The target was a DUF2922 domain-containing protein from Eubacteriales.

Target sequence, possibly a single domain: MAEITKKNLVLTFGTGAGKEVKITIAKPKEGLTSGEISSAMTTIIAANALGEDSLVATKVSAKYVVQQTEAITLA

Starting nanobody, numbered sequentially along the chain: QVQLQESGGGLVQAGGSLRLSCAAAGRTDSIRTAGWFRQAPGKEREFVGTMRFRNGKIYYADSVKGRFIISRDNAKNTVYLQMNSLKPEDTAVYYCAAFAPLGSYTDYELYWGQGTQVTVSS

Computed backbone of the complex, before any changes:
Amino acid sequence: MAEITKKNLVLTFGTGAGKEVKITIAKPKEGLTSGEISSAMTTIIAANALGEDSLVATKVSAKYVVQQTEAITLA
Amino acid sequence: QVQLQESGGGLVQAGGSLRLSCAAAGRTDSIRTAGWFRQAPGKEREFVGTMRFRNGKIYYADSVKGRFIISRDNAKNTVYLQMNSLKPEDTAVYYCAAFAPLGSYTDYELYWGQGTQVTVSS
Repeated sequence: MAEITKKNLVLTFGTGAGKEVKITIAKPKEGLTSGEISSAMTTIIAANALGEDSLVATKVSAKYVVQQTEAITLA
Repeated sequence: QVQLQESGGGLVQAGGSLRLSCAAAGRTDSIRTAGWFRQAPGKEREFVGTMRFRNGKIYYADSVKGRFIISRDNAKNTVYLQMNSLKPEDTAVYYCAAFAPLGSYTDYELYWGQGTQVTVSS
């Protein structure tokens, strides 16, 4: 049986200069809807917190990244 | 890792003022932007204001412009939110947030404090 050892929510944003910026959120809350995630991304854009010279302005993608460990039984 | 601790919340009458503090500990040199969000009961967390440390530029939500002032001390470990002309609709848990890029400005970690309650009575 595979065991999940790490689950992250990765939010990807675009800048006006065409670059992508990611936030990785560890231990995301269970049961988040796509609407709640989209709304959180809008709030982060409004904060003008991400990017160096060009700030994020668009939502690009949201995904879970999961690490699993599967034990192999040795005979 | 960065630890954030808010303080200064409380009960205040409409029209009053309150000053929130956010003290940072740990790897504070990685923080490039910090600021404030709030969450009223039954609502989603919303942006209040942020400061970019590189150039000191500050952004506010429209609902607080002209009433709230973000500042930072010279030691760079504490960010403040001066809240003036408070309204009942400002009632919420206020969270400090810190945005720390991982090397380049293409990947970030986001840190939150535990929150401080602000209650504005009419």

All structures here, and all judgments of whether binding rose, fell or held, were computed rather than measured.

Trial 1 evaluated Y59H/Y105Q/E109A. The nanobody's Tyr59, in CDR2, lay against target Asn48. In CDR3, Tyr105 rested on target Gly51 and Glu52, while Glu109 had no lasting contact. This binder was predicted to bind more strongly than the starting design and became the incumbent. His59 packed on target Ala47 and Asn48 and hydrogen-bonded to the backbone of Ala46, at the end of a helix. Gln105 and Ala109 only grazed the target, and a salt bridge from binder Arg54 to target Glu52 disappeared. Histidine's new bond was a plausible source of the gain, although this trial could not separate the mutations.

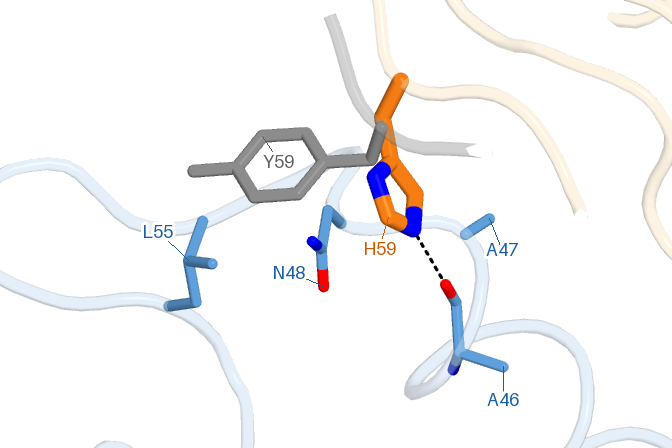
Y59H beside target Ala46, Ala47 and Asn48, with the old side chain gray, the new one orange and target residues blue. The close-ups each come from a single predicted structure, whose polar contacts are dashed; the description keeps to bonds found in a majority of the models.

Trial 2 made H59W/D107Y/A109Q. His59 held the helix end, while in CDR3 Asp107 and Ala109 brushed target Lys22 and Thr24, respectively. The variant showed greatly reduced predicted binding and was dropped. Tyr107 packed on Lys22 and Thr24, and Gln109 hydrogen-bonded to the Thr24 backbone, but Trp59 kept only Asn48. The added contacts along the target's strand apparently did not make up for what was lost at the helix.

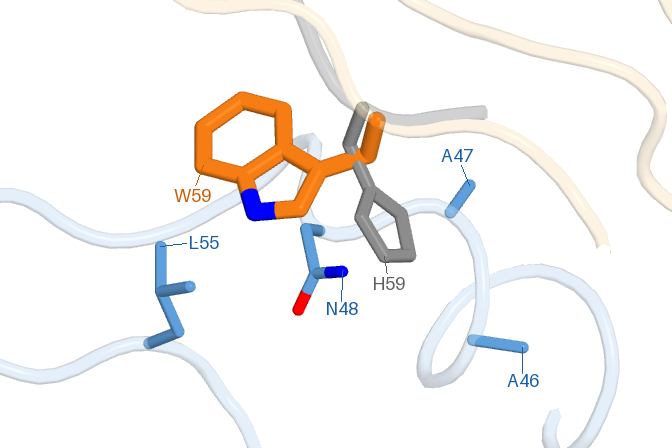
H59W near target Ala46, Ala47 and Asn48.

Trial 3 considered H59Y alone, putting tyrosine back where histidine contacted target Ala46, Ala47 and Asn48. Predicted affinity fell relative to the incumbent, so histidine stayed. Tyr59 touched only Asn48, and the return of binder Arg54's salt bridge did not compensate. This isolated a benefit of histidine, probably because its compact ring places a hydrogen-bonding nitrogen where the longer tyrosine cannot put its hydroxyl.

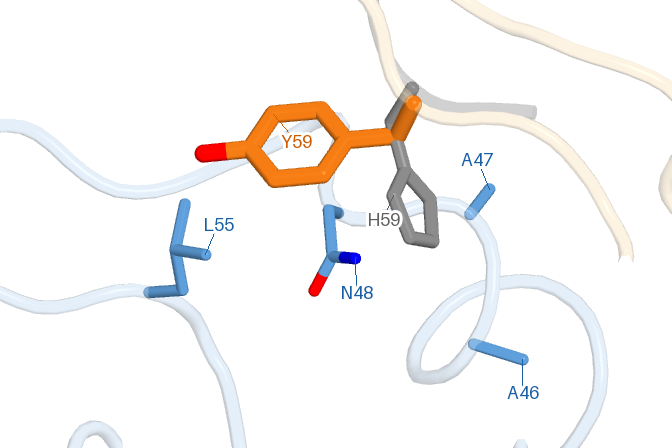
H59Y near target Ala46, Ala47 and Asn48.

In trial 4 it was T106W, at a CDR3 position where threonine made only a backbone-to-backbone hydrogen bond with target Lys22. Modelled binding improved, and this became the incumbent. Trp106 kept that bond and spread over target Lys19, Val21 and Asp53, while binder Leu110 picked up target Ile44. The broad indole likely covered nonpolar surface that threonine was too short to reach, including valine and the hydrocarbon part of lysine.

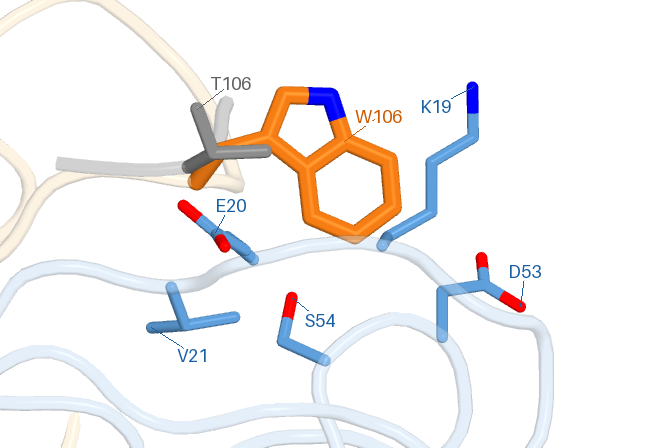
T106W with target Lys19, Val21 and Asp53.

Trial 5 applied D107N to the binder aspartate that skimmed target Lys22. The mutation was predicted to be roughly neutral for binding and was not kept. Asn107 made the same faint contact. Although Asp107 had formed a salt bridge with Lys22 in the starting design, its charge seemed to contribute little in this incumbent.

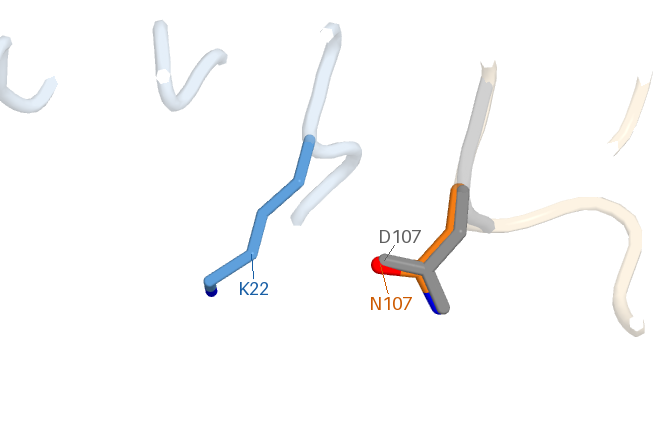
D107N next to target Lys22.

Trial 6 tried D107Q at that same light contact with target Lys22. The computed call was no real difference, so aspartate remained. The longer amide still only grazed the lysine, suggesting that this position tolerated polar side chains without gaining much from them.

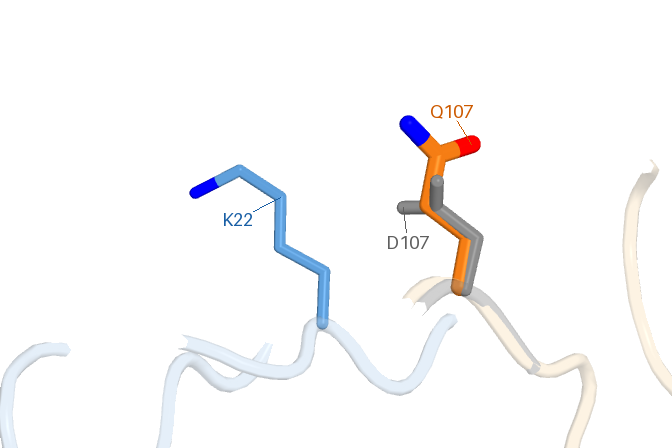
D107Q next to target Lys22.

Trial 7 evaluated R52V/W106Q/A109V. The binder's Arg52, in CDR2, hydrogen-bonded to target Asn48 and the Leu50 backbone. Trp106 covered target Lys19, Val21 and Asp53, and Ala109 just reached Thr24. This binder was predicted to bind far more weakly than the incumbent and was discarded. Val52 had none of arginine's hydrogen bonds, and Gln106 retained only Val21, losing even the backbone bond to Lys22. Val109 did pack on Thr24, but the losses at 52 and 106 probably outweighed that.

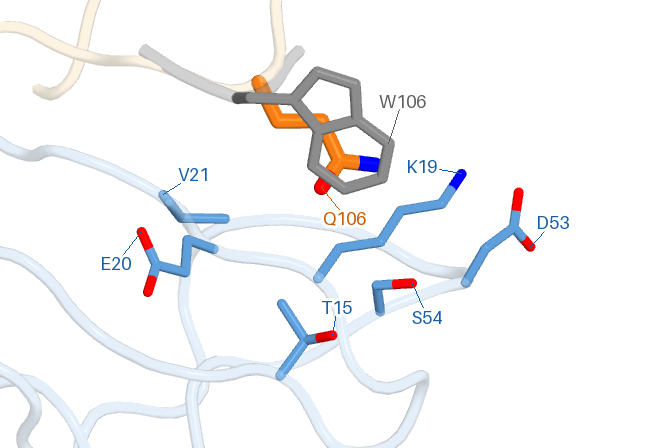
W106Q with target Lys19, Val21 and Asp53.

Trial 8 made Q105E/W106T/L110A, all in CDR3. Gln105 had a backbone hydrogen bond to target Ser54, Trp106 lay over the Val21 patch, and Leu110 nestled against target Ile23, Ile25 and Ile44. The variant showed much poorer computed binding and was rejected. Thr106 and Ala110 kept their backbone bonds to the target strand but lost their packing, which suggested that backbone pairing needed hydrophobic support. Glu105 scarcely touched target Glu52, and their like charges may have added a penalty.

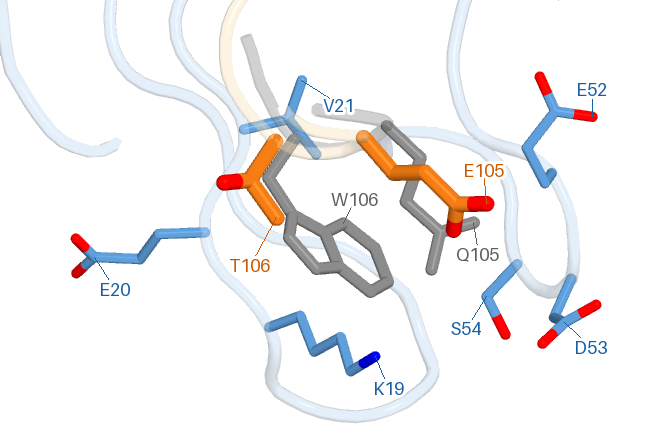
W106T and Q105E with target Lys19, Val21, Glu52, Asp53 and Ser54.

Trial 9 considered H59W by itself, replacing the histidine bonded to the backbone of target Ala46. Predicted affinity was lowered, and the incumbent stood. Like tyrosine, tryptophan contacted only Asn48. Binder Arg52 also lost its bonds to Asn48 and Leu110 lost target Ile44, though binder Arg32 gained a salt bridge to target Glu52. The larger rings both seemed a poor geometric match for the helix end.

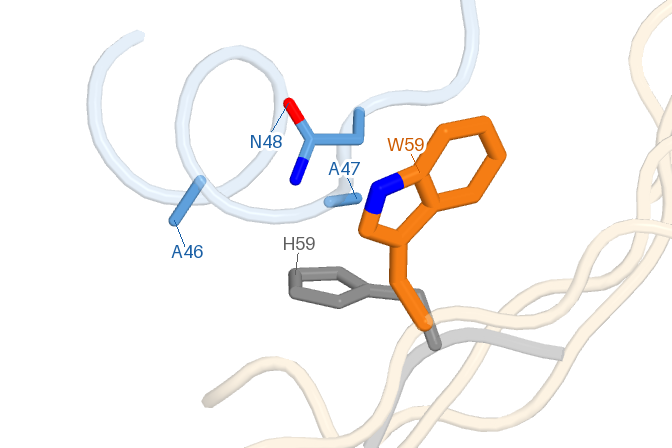
H59W beside target Ala46, Ala47 and Asn48.

In trial 10 it was L110F, where leucine packed among target Ile23, Ile25 and Ile44. Modelled binding worsened sharply, so leucine stayed. Phe110 preserved the backbone bond to target Thr24 and still met Ile23 and Ile25, but not Ile44. Binder Glu44 also lost touch with target Ser39. Hydrophobicity alone was evidently insufficient, and a flat, rigid ring may have fitted these isoleucines less well than a branched chain.

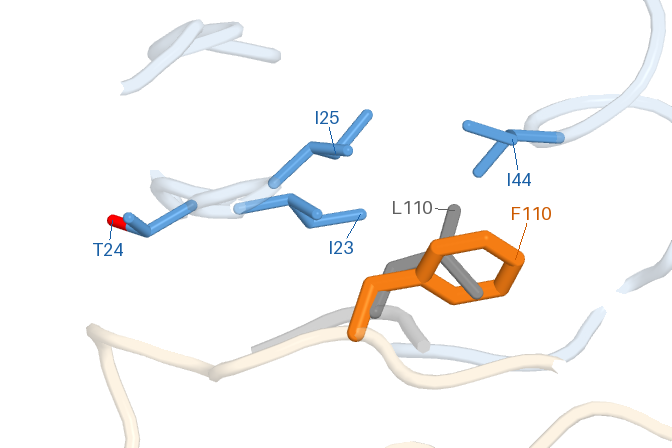
L110F among target Ile23, Ile25 and Ile44.

Trial 11 applied R52I/H59N/L110A. Binder Arg52 bonded to the target's Asn48 and Leu50, His59 to its Ala46, and Leu110 occupied the isoleucine patch. The combination was predicted to be highly detrimental to binding and was set aside. Ile52 merely packed on target Gly51, Asn59 hardly reached Asn48, and Ala110 kept only its backbone bond. Each site lost contacts, so no single mutation could be blamed, but asparagine did not reproduce histidine's bond despite being polar.

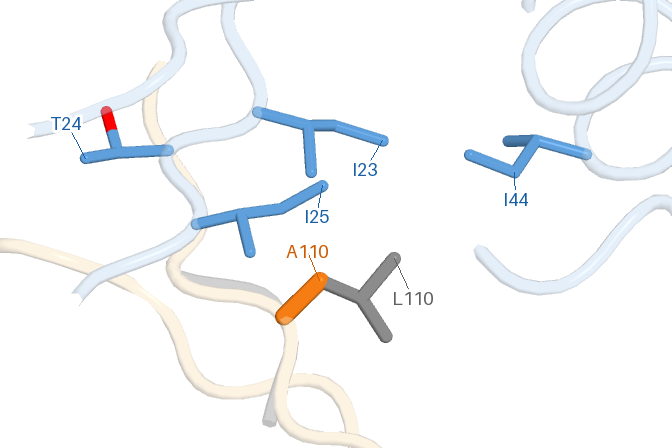
L110A among target Ile23, Ile25 and Ile44.

Trial 12 tried D107F/Y108H/L110V. Asp107 brushed target Lys22. Tyr108 packed on target Val21 and Leu50 while pairing its backbone with Lys22 and Thr24, and Leu110 sat against the isoleucines. The computed call was far worse, and the incumbent was retained. The complex could not be modelled reliably, leaving no contacts to explain the result. Shrinking both 108 and 110 may have undermined CDR3's hold on the strand.

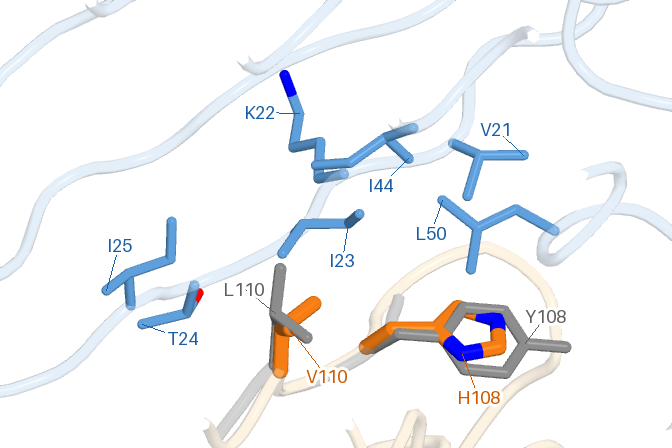
Y108H and L110V with target Val21 through Ile25, Ile44 and Leu50.

Trial 13 evaluated T33A/T50F/D107E. The binder's Thr33, in CDR1, packed on target Ala49 and hydrogen-bonded to its backbone. Thr50, in CDR2, bonded to the backbone of target Ala47, and Asp107 skimmed Lys22. This binder was predicted to bind more weakly than the incumbent and was not kept. Ala33 and Phe50 both touched Ala49, but neither hydrogen bond survived, while Glu107 remained marginal. The likely cost was removing hydroxyls that satisfied exposed target backbone.

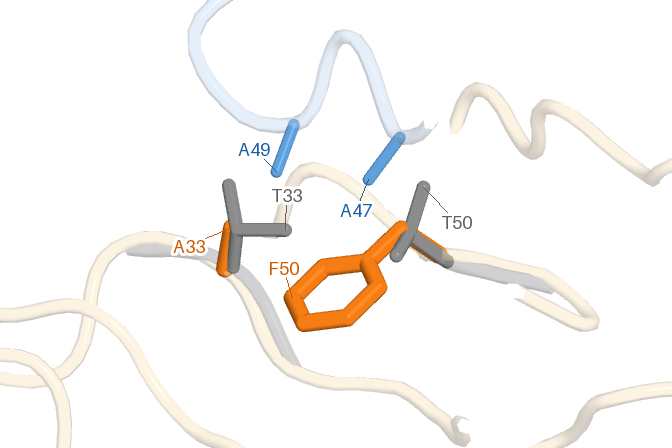
T50F and T33A near target Ala47 and Ala49.

Trial 14 made P101A/D107N/Y108W in CDR3. Pro101 had no persistent target contact, Asp107 grazed target Lys22, and Tyr108 lay on target Val21 and Leu50. The variant showed improved predicted binding and became the incumbent, carrying all three mutations. Trp108 kept tyrosine's packing and backbone bonds and extended to target Ile23, Gly51 and Glu52. Binder Arg52 shifted from target Asn48 to the Glu52 backbone and Leu55, and binder Arg32 formed a salt bridge with Glu52.

The larger indole, bridging the target's strand and loop, was the likeliest cause, since D107N had been neutral alone and Ala101 made no steady contact. An effect of proline removal on the shape of CDR3 could not be excluded.

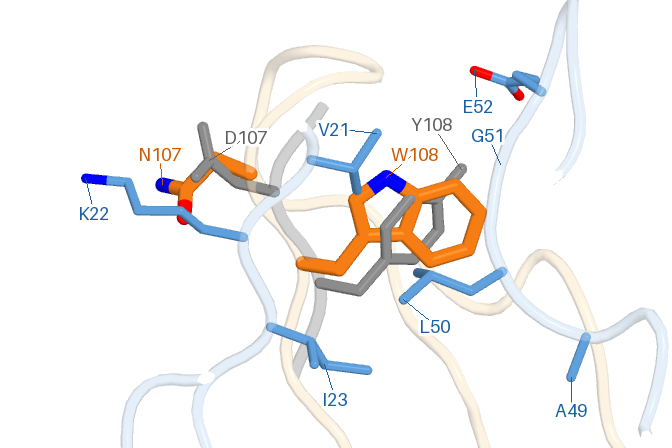
Y108W and D107N with target Val21, Lys22, Ile23, Leu50, Gly51 and Glu52.

Trial 15 considered R32T/T50K/L110F. Binder Arg32, in CDR1, paired with target Glu52, Thr50 bonded to the target's Ala47 backbone, and Leu110 packed on its Ile23 and Ile25. Predicted affinity dropped steeply, and the variant was discarded. No trustworthy binding geometry emerged, so contacts could not account for the drop. L110F had already been damaging alone and probably contributed again.

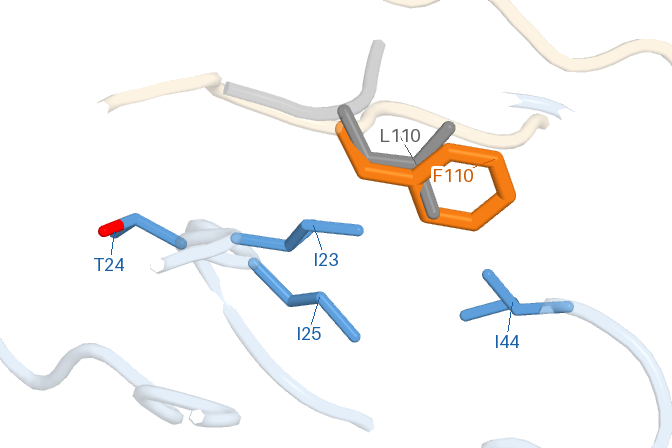
L110F with target Ile23, Ile25 and Ile44.

In trial 16 it was T50D/W106K/W108I. Binder Thr50 bonded to target Ala47, Trp106 covered target Lys19 and Val21, and Trp108 spanned the strand and loop. Modelled binding became much worse, leaving the incumbent in place. The binder's placement was again too uncertain to interpret. Losing both indoles plausibly removed much of the packing, and aspartate is ordinarily unable to donate a hydrogen bond as threonine does.

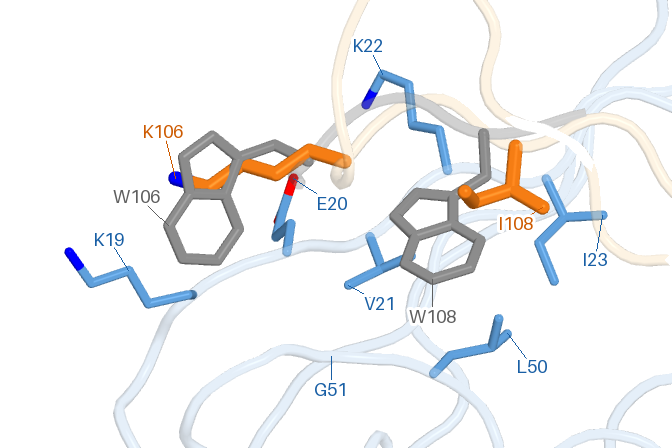
W108I and W106K with target Lys19, Val21, Ile23, Leu50 and Gly51.

Trial 17 applied A109E, restoring the original residue where alanine lightly touched target Ile23 and Thr24. It was predicted to be about neutral for binding, and alanine was kept. Glu109 packed on Thr24 without apparent benefit. Side chains alternate direction along a strand, so this one probably faced away from the hydrophobic surface engaged by 108 and 110.

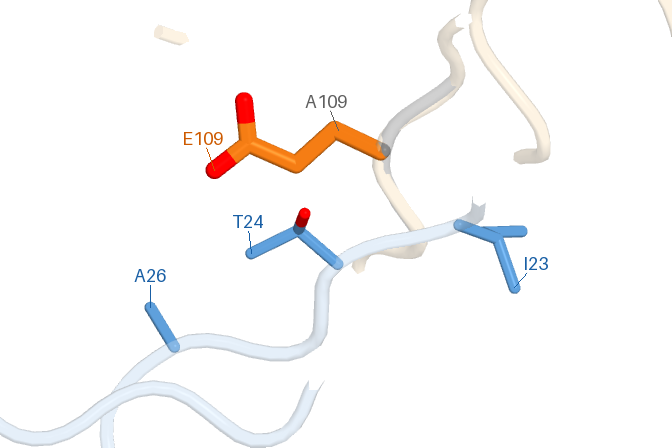
A109E near target Ile23 and Thr24.

Trial 18 tried R32K, at the binder arginine salt-bridged to target Glu52. The computed call was essentially no difference, so arginine stayed. Lys32 only grazed Glu52, suggesting that the bridge was dispensable, as solvent-exposed ion pairs often are.

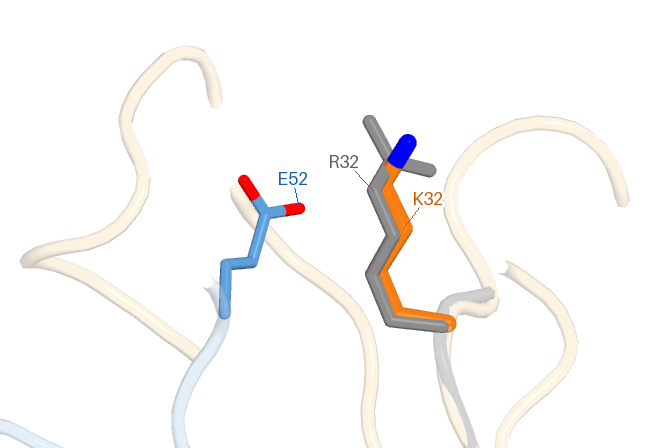
R32K near target Glu52.

The best design overall came from trial 14 and carried Y59H/P101A/Y105Q/T106W/D107N/Y108W/E109A. It was predicted to bind far better than the start, with a confidently modelled interface.

Final sequence: QVQLQESGGGLVQAGGSLRLSCAAAGRTDSIRTAGWFRQAPGKEREFVGTMRFRNGKIHYADSVKGRFIISRDNAKNTVYLQMNSLKPEDTAVYYCAAFAALGSQWNWALYWGQGTQVTVSS

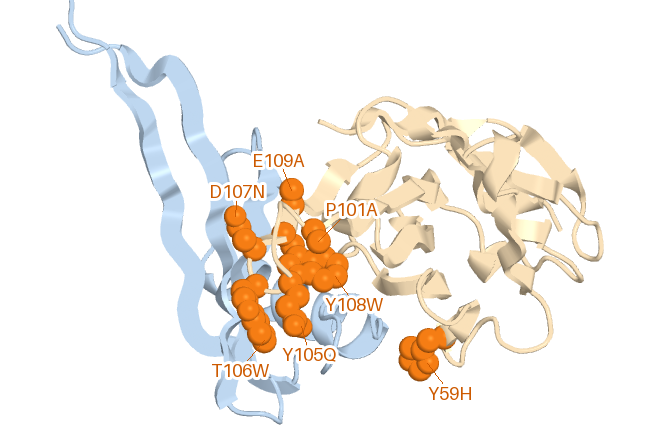
The final complex, with the target pale blue, the binder pale orange and side chains that differ from the start as orange spheres.

The predictions favored a CDR3 that paired its backbone with target Lys22 and Thr24 and covered the neighboring hydrophobic surface. That meant tryptophan at binder 106 over target Lys19 and Val21, probably tryptophan at 108 between the strand and Leu50, and leucine at 110 against Ile23 and Ile25. Phenylalanine at 110 was strongly disfavored, and every combination that shrank 106, 108 or 110 fared badly.

Around target Ala46 to Ala49, the predictions favored compact side chains able to hydrogen-bond to backbone. Histidine at binder 59 beat both tyrosine and tryptophan. Thr33, Thr50 and Arg52 also looked worth preserving for their backbone-directed bonds, although they were changed only in combinations. Binder Phe37, Phe47 and Phe99 supplied further packing, and Arg54 and Gln105 bonded to target Asp53, but their individual worth was not established.

Binder positions 32, 107 and 109 tolerated the polar substitutions tried singly, and a gained salt bridge was a poor guide to predicted affinity. What the predictions favored avoiding was any trade of well-fitted hydrophobic packing or hydrogen bonds to the target's backbone for extra contacts at the edge of the interface.